Nanobody edits against a Pedobacter cryoconitis isomerase

The site on this isomerase from Pedobacter cryoconitis posed a mixed chemical problem. Greasy side chains from a helix and neighbouring strands lay among charged groups, amides and exposed loop backbone, so a binder had to cover nonpolar surface without stranding the polar groups beside it. The binder was a 118-residue nanobody, numbered sequentially here, as is the target.

Target sequence: MQTIEESITQYGKAWSTKGLENIKMALKNCWTPVSTYVDTQNDMITGIDDLAAHINELHEQTPGNKLQQLSKVDHHHNSGRFSWEFTGPDGKKIPGMDFLEFNDQNQITSIVGFFGPFTDL

Starting nanobody: QVQLVESGGGLVQPGGSLRLSCVDSRSGIIRLSENWYRQAPGKERELVAALLINASIEYADSVKGRFTISRDNAKNTVYLQMRDLKPEDTAVYYCNLETLLGEGGSPWGQGTQVTVSS

Modelled complex:
């Protein structure tokens, strides 16, 4: 059984992979047919096919983009978090973090993404 | 490539309300900010409201408490709800989208006229 850290690595690989079918294959072992993705800018996406389509569209709109995990996965009670950085084709960098939930097989069941820096007090 | 279409303007009496719409037909674009600007005759364009990448919102001091920016993702539409309109709000209103893409950045459209007069 893979660890949650390995599942997050596979998840990150899906965001770095070109081609719709290749993205689906990268999600196969870390995502489920009922897993959900939502972020600051996108309404909820359910399942492998729809998330892969979303990722593919991002690659088409931002050729040469890069998404890099910047922290380890902190986790407890089947919930976790990690930070990331998105670099667009013009070199601009956007920080972010994901909150996640995962099942006892360490498949990711939900991602809630937060784009941009925390708002200062 | 970027097709921003403003609508919803019109003639309204002081104290009235209008809701402006801005439709962007693109999907899959990371939006750094989504903005409403206005330009009165003989004046420079000024920022009215901004929805930022972290979902925080900024307003010009002159419209705080009267205008509300929001987004409906299903319709790819950004709204500017304007309430308690005043003659000084008379202007052409433009929406603008800042993205990570260098090409197709922030073209100005035709805008939508708001006229507030008694």
């Amino acid at each position: 059984m893979q660890t949650i850290e390995e599942s997050i690595t596979q998840y990150g690989k899906a965001w770095s992979t070109k081609g719709l079918e290749n993205i689906k294959m990268a999600l196969k072992n870390c995502w489920t047919p009922v897993s959900t993705y939502v972020d600051t800018q996108n309404d909820m996406i359910t399942g492998i096919d729809d998330l892969a389509a979303h990722i593919n569209e991002l690659h088409e709109q931002t050729p040469g983009n890069k998404l890099q995990q910047l922290s380890k996965v902190d986790h407890h009670h089947n919930s976790g978090r990690f930070s990331w950085e998105f670099t667009g084709p013009d070199g601009k960098k956007i920080p972010g973090m994901d909150f996640l939930e995962f099942n006892d097989q360490n498949q990711i069941t939900s991602i809630v993404g937060f784009f941009g820096p925390f708002t200062d007090l | 490539q970027v097709q921003l279409v403003e609508s919803g303007g019109g003639l309204v009496q002081p104290g009235g309300s209008l809701r402006l719409s801005c439709v962007d037909s693109r999907s899959g674009i990371i939006r750094l900010s989504e903005n409403w600007y206005r330009q009165a005759p003989g004046k420079e364009r000024e920022l009215v409201a901004a929805l930022l990448i972290n979902a925080s919102i900024e307003y010009a001091d002159s419209v705080k408490g009267r205008f509300t920016i929001s987004r409906d993702n299903a319709k790819n539409t950004v709204y500017l709800q304007m309430r308690d309109l005043k003659p000084e709000d008379t202007a052409v209103y433009y929406c603008n989208l800042e993205t990570l893409l260098g090409e197709g950045g922030s073209p100005w459209g035709q805008g939508t006229q708001v006229t507030v007069s008694s």

All structures and outcomes here were computed, and no affinity was measured. Each mutant was built on the baseline, the best design up to that point, and compared with it. Edited residues always belong to the nanobody.

The first mutant changed glycine 28 to serine in CDR1 and alanine 55 to glycine in CDR2. Gly28 had grazed target Glu57, Leu58 and Gln61, and Ala55 had grazed target Thr40. Predicted binding was stronger than that of the starting design, and this mutant became the baseline. Neither new residue made much contact, but binder Ile29 now packed on target His54, Glu57 and Leu58. Serine may have steadied the loop against that helix, although the two edits were not separated.

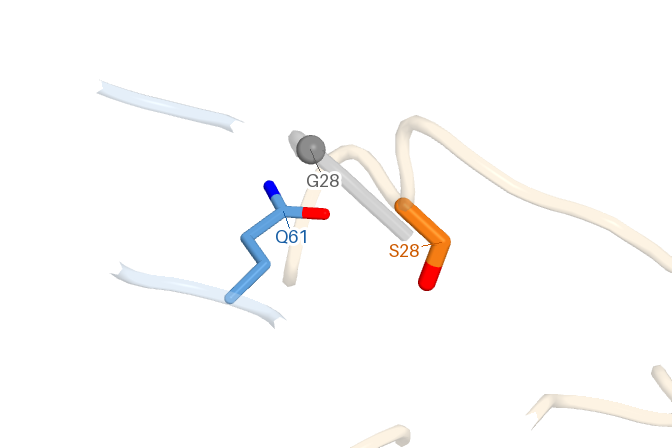
Glycine 28 to serine near target Gln61, with the old binder laid onto the new pose; in close-ups the old side chain is gray, the new one orange and the target's residues blue. The close-ups each come from a single predicted structure, whose polar contacts are dashed; the text goes by what most predictions agree on, which may be fewer bonds.

The next mutant combined glycine 55 to aspartate with leucine 100 to tyrosine in CDR3. Gly55 had only brushed target Thr40, while Leu100 had packed on target Phe86, Gly88, Lys92 and Ile94. The modelled interaction was greatly weakened. Tyr100 reached target Thr62 and Pro89 but left Lys92, and binder Ile29 came off target His54 and Glu57. Asp55 stayed peripheral. The cost could have come from the new charge, from a poorly accommodated tyrosine hydroxyl, or from both.

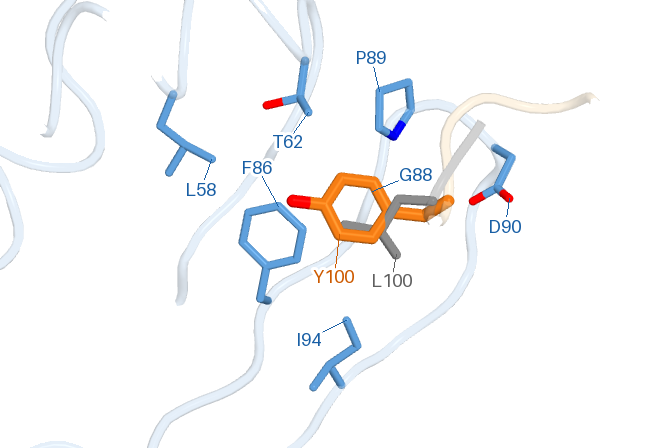
Leucine 100 to tyrosine among target Leu58, Thr62, Phe86, Gly88, Pro89, Asp90 and Ile94.

Serine 28 to alanine was paired with glycine 102 to leucine in CDR3. Ser28 had lightly touched target Gln61, and the Gly102 backbone had hydrogen-bonded to target Asp90. Predicted affinity was retained, and the baseline stood. Ala28 made the same light contact, while Leu102 had no lasting partner. Neither the serine hydroxyl nor the bond to Asp90 appeared essential.

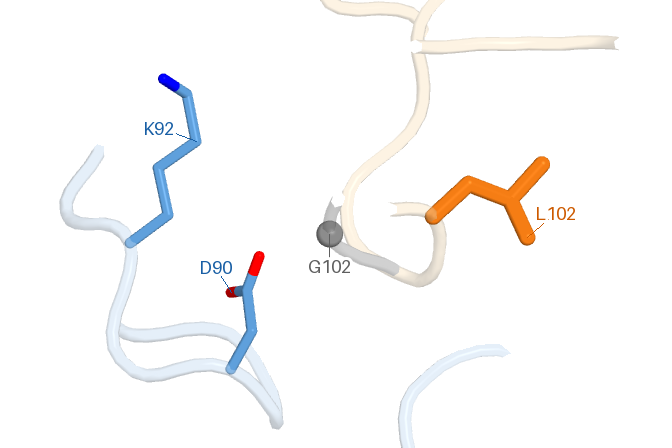
Glycine 102 to leucine, with target Asp90 and Lys92.

Glycine 102 to serine was then tested alone, at the same contact with target Asp90. With this edit, the predicted complex was about as tight as before, and the baseline was kept. Ser102 also made no steady contact. A small polar residue and a larger greasy one had now both been tolerated, suggesting that this position contributed little.

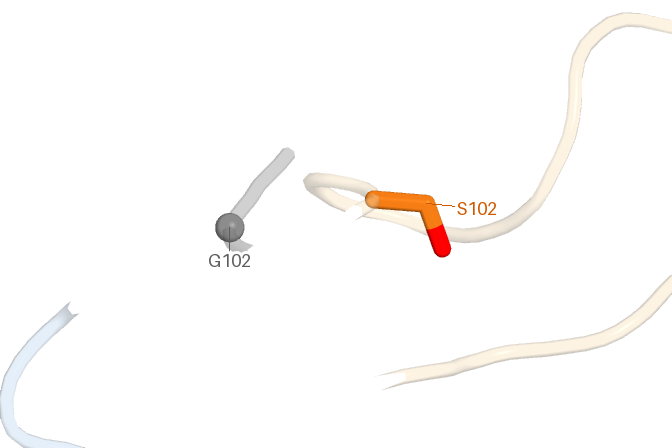
Glycine 102 to serine, with the old binder laid onto the new pose and no target residue close enough to draw.

Another mutant changed serine 28 to glycine and arginine 31 to glycine, both in CDR1. Ser28 had skimmed target Gln61. Arg31 had packed on target Gln41 and hydrogen-bonded to it, using the backbone of each residue. The pair sharply lowered predicted affinity, and the nanobody could not be placed reliably on the target. Since the starting design had formed an interface with Gly28, the loss of Arg31 was the likelier cause.

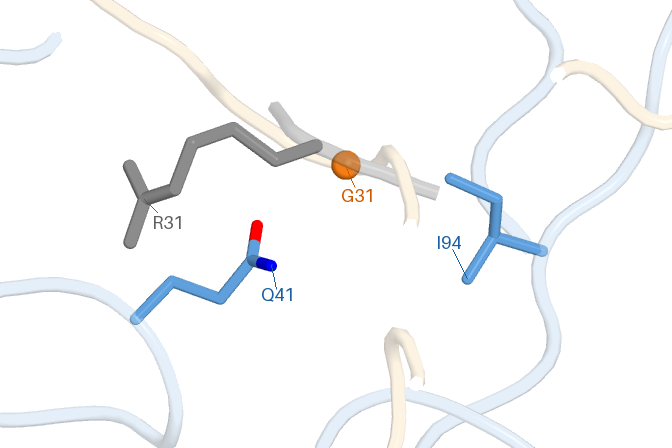
Arginine 31 to glycine near target Gln41 and Ile94, with the mutant laid onto the baseline pose.

Isoleucine 29 to valine came with leucine 32 to valine, also in CDR1. Ile29 had packed on target His54, Glu57, Leu58 and Gln61, and Leu32 on target Lys92 and Ile94. Computed binding was weaker than that of the baseline. Val29 kept only a backbone hydrogen bond to Gln61, and Val32 scarcely reached Lys92. Each side chain was one carbon shorter, which probably left too little reach to cover these surfaces.

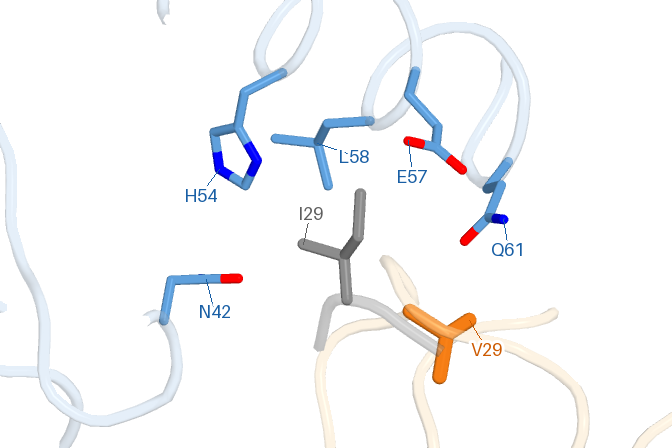
Isoleucine 29 to valine beside target Asn42, His54, Glu57, Leu58 and Gln61.

Isoleucine 53 to arginine was a single edit in CDR2, where the isoleucine had rested on target Ile94 and Phe115. The predicted interaction was severely weakened, and no dependable binding pose emerged. A long, charged side chain was presumably a poor match for two nonpolar partners, which could not repay the cost of stripping water from it.

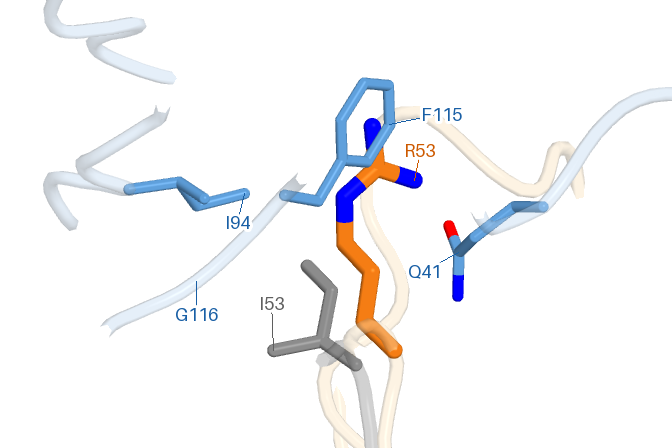
Isoleucine 53 to arginine near target Gln41, Ile94, Phe115 and Gly116, with the mutant laid onto the baseline pose.

The following mutant carried isoleucine 30 to leucine in CDR1 and leucine 100 to asparagine. Ile30 had packed on target Leu58 and Phe115, and Leu100 on target Phe86, Gly88, Lys92 and Ile94. Computed affinity held roughly level, leaving the baseline in place. Leu30 shifted onto Phe86 and Ile94. Asn100 still lay against Lys92 and Ile94 and hydrogen-bonded to the Lys92 backbone, while binder Leu101 picked up target Thr62. These new contacts may have offset the lost packing.

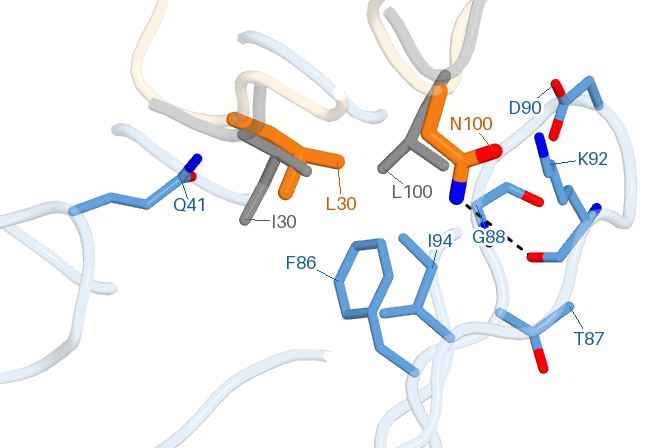
Leucine 100 to asparagine and isoleucine 30 to leucine, with target Gln41, Phe86, Gly88, Lys92 and Ile94.

Serine 28 to glycine was next combined with isoleucine 29 to valine. Ser28 had sat at the fringe of target Gln61, and Ile29 had lain along the helix from target His54 to Gln61. With these edits, the modelled complex was weaker. Gly28 and Val29 only grazed the target, and binder Ser27 lost its backbone hydrogen bond to Gln61. Both Val29 mutants had shed the helix packing, which pointed to a need for isoleucine's extra carbon, though neither tested it alone.

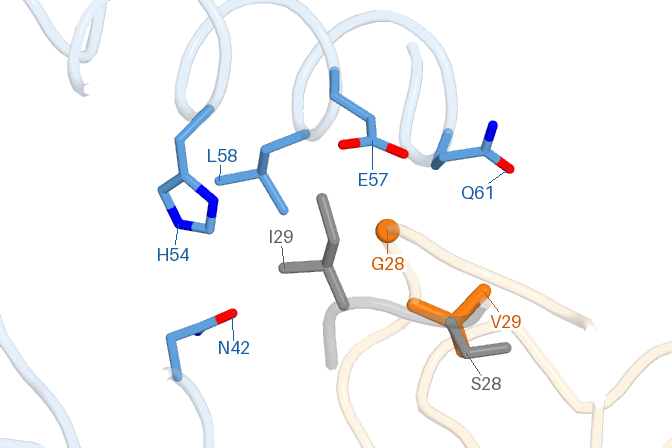
Isoleucine 29 to valine and serine 28 to glycine, with target Asn42, His54, Glu57, Leu58 and Gln61.

Leucine 100 to phenylalanine and glutamate 103 to lysine were introduced together in CDR3. Leu100 had covered target Phe86, Gly88, Lys92 and Ile94, whereas Glu103 had no steady partner. The edits raised predicted affinity, and both passed into the new baseline. Phe100 kept all of leucine's partners and added target Thr62, Pro89 and Asp90. Binder Leu101 also packed on target Gln61, and the Ile29 backbone bonded to target Asn42. The broad ring, free of tyrosine's hydroxyl, plausibly fitted this patch well. Lys103 made no steady contact, but a longer-range effect of the charge reversal could not be excluded.

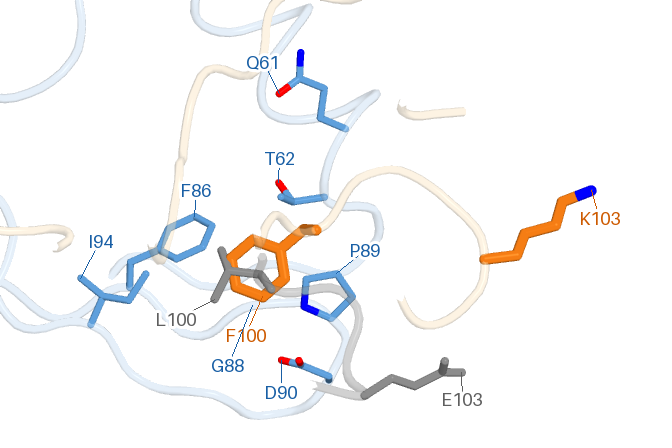
Leucine 100 to phenylalanine and glutamate 103 to lysine, with target Gln61, Thr62, Phe86, Gly88, Pro89, Asp90 and Ile94.

Asparagine 54 to histidine in CDR2 was paired with phenylalanine 100 to asparagine. Asn54 had packed on target Gly116 and hydrogen-bonded to the backbone of target Pro117, and Phe100 had spanned target Thr62 and the stretch from Phe86 to Ile94. Predicted binding was far weaker than that of the baseline. The histidine preserved the Asn54 contacts, but Asn100 retained only Ile94, and CDR1 contacts shifted. Losing the ring was the likelier cause. Asparagine had been tolerated earlier, but in place of leucine and alongside Leu30.

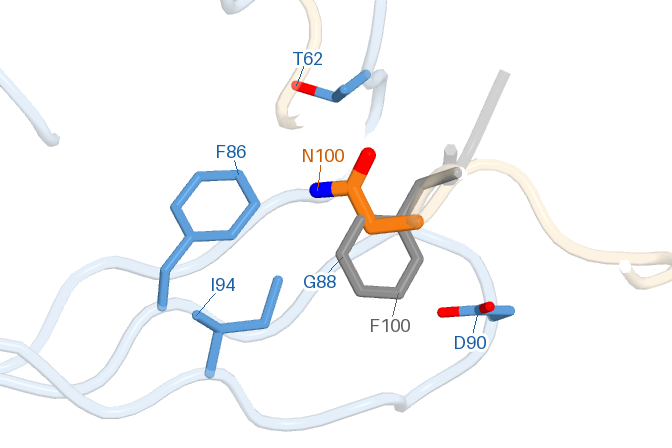
Phenylalanine 100 to asparagine near target Thr62, Phe86, Gly88, Asp90 and Ile94, with the old binder laid onto the new pose.

A further mutant changed arginine 31 to lysine and leucine 32 to glutamine. Arg31 had gripped target Gln41, and Leu32 had lain on target Lys92 and Ile94. The computed interaction was greatly weakened, with no trustworthy pose to inspect. Keeping a positive charge at 31 was not enough in this pair. Lysine lacks arginine's flat, hydrogen-bonding guanidinium group and glutamine brings a polar amide to a greasy contact, so either could have been responsible.

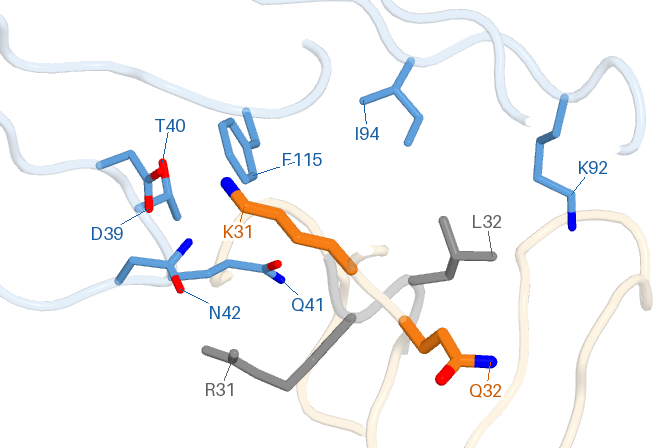
Arginine 31 to lysine and leucine 32 to glutamine near target Gln41, Asn42, Lys92, Ile94 and Phe115, with the mutant laid onto the baseline pose.

Isoleucine 29 to histidine was tried with leucine 32 to tryptophan. Ile29 had packed on the target helix and made backbone bonds to target Asn42 and Gln61, while Leu32 had contacted target Lys92 and Ile94. Predicted affinity fell steeply. His29 had no stable contact, Trp32 kept only Ile94, and binder Ser27, Asn73 and Phe100 each lost an interaction. One or both rigid rings probably fitted badly where aliphatic chains had sat.

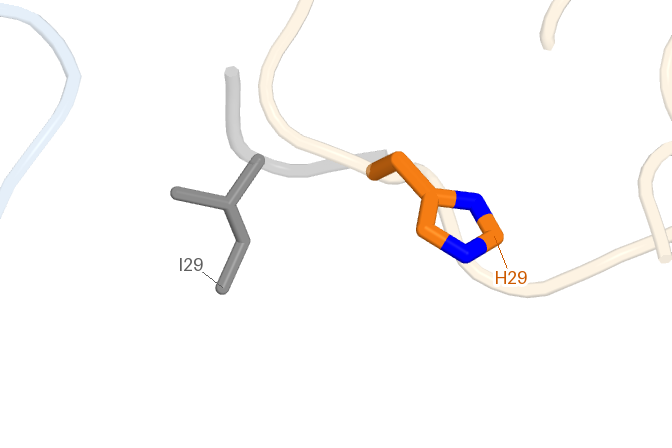
Isoleucine 29 to histidine, with the old binder laid onto the new pose and no target residue close enough to draw.

Arginine 31 to asparagine was made alone, at the residue that packed on and hydrogen-bonded to target Gln41. With this edit, the predicted complex was much weaker. The nanobody adopted a different pose, in which Asn31 merely brushed target Lys92. This isolated the importance of Arg31 and, in line with the glycine and lysine mutants, suggested that its length and head group helped set the binding orientation.

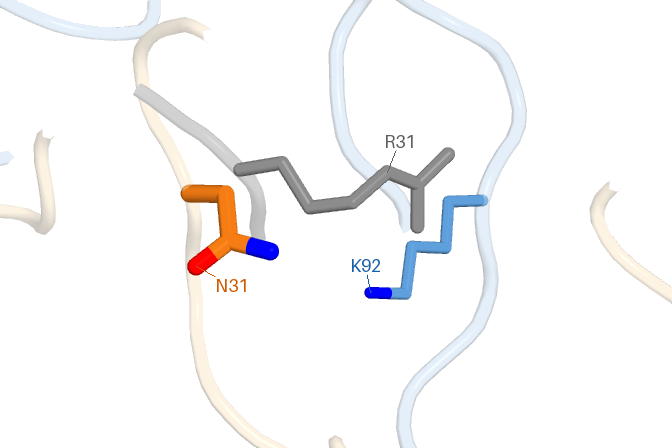
Arginine 31 to asparagine near target Lys92, with the old binder laid onto the new pose.

Serine 27 to tyrosine altered a CDR1 residue whose contact had been a backbone hydrogen bond to target Gln61. The edit raised predicted affinity and was carried into the baseline. Tyr27 kept that bond and added hydrogen bonds to target Asn42 and the backbone of target Gln41. The long ring apparently delivered a hydroxyl to a polar loop that serine could not reach.

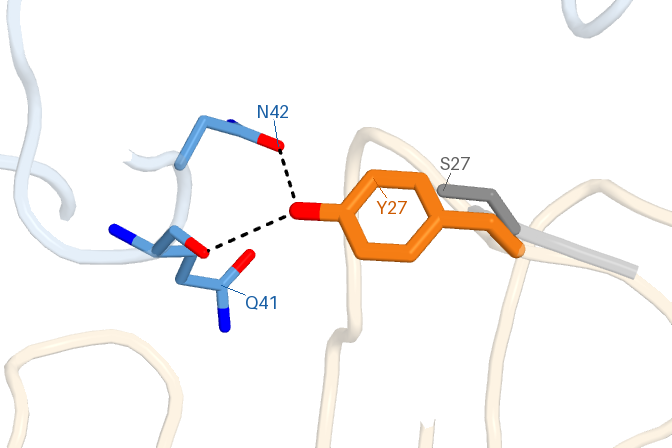
Serine 27 to tyrosine, with target Gln41 and Asn42.

Isoleucine 53 to aspartate returned to the residue that packed on target Ile94 and Phe115. Modelled binding was weaker than that of the baseline. Asp53 gave up both partners and made a backbone hydrogen bond to target Gln41, while binder Leu32 and Phe100 lost some packing. Charges of both signs had now fared poorly here, consistent with a need for a nonpolar side chain.

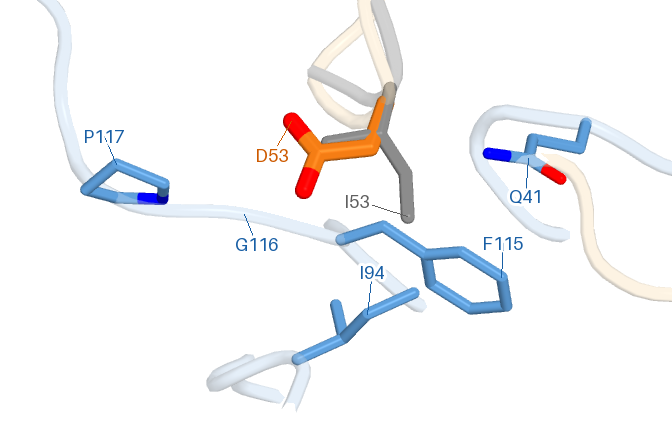
Isoleucine 53 to aspartate among target Gln41, Ile94, Phe115, Gly116 and Pro117.

The best design overall was the Tyr27 mutant, which also carried Ser28, Gly55, Phe100 and Lys103. It had a confidently modelled interface and was predicted to bind far better than the starting nanobody.

Final nanobody: QVQLVESGGGLVQPGGSLRLSCVDSRYSIIRLSENWYRQAPGKERELVAALLINGSIEYADSVKGRFTISRDNAKNTVYLQMRDLKPEDTAVYYCNLETFLGKGGSPWGQGTQVTVSS

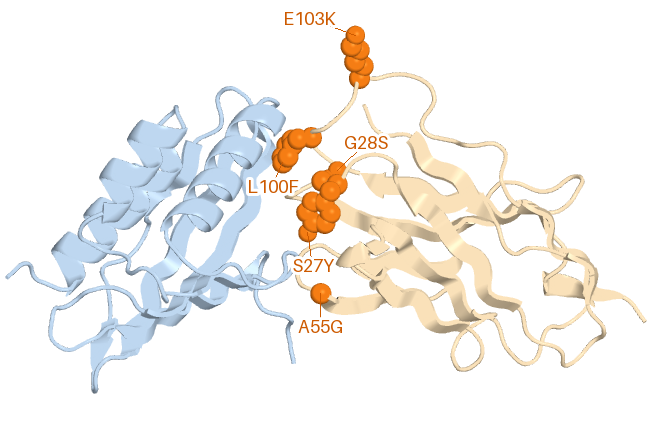
The whole final complex, with the target pale blue, the binder pale orange and the side chains that differ from the start shown as orange spheres.

The predictions favored a nonpolar centre with well-placed polar contacts around it. In the centre, binder Ile29 lay along the target helix, Ile30 on target Leu58 and Phe86, Leu32 on target Lys92 and Ile94, and Ile53 on target Ile94 and Phe115. Position 100 did best with phenylalanine, spread from target Thr62 to the Phe86–Ile94 stretch. The target's Gln41–Asn42 loop favored arginine at binder position 31 and tyrosine at 27. Other polar contacts joined binder Arg26 to target Glu57, Asn54 to target Pro117 and Thr119, and framework Asn73 to target Gln41 and Asp43, though their individual value was not isolated.

The predictions argued most clearly against replacing Arg31 or putting a charge at 53. On evidence from paired edits, they also disfavored valine or histidine at 29, shorter, polar or bulkier replacements for Leu32, and giving up Phe100. Position 102 was forgiving, and alanine at 28 and leucine at 30 were tolerated in the combinations tried.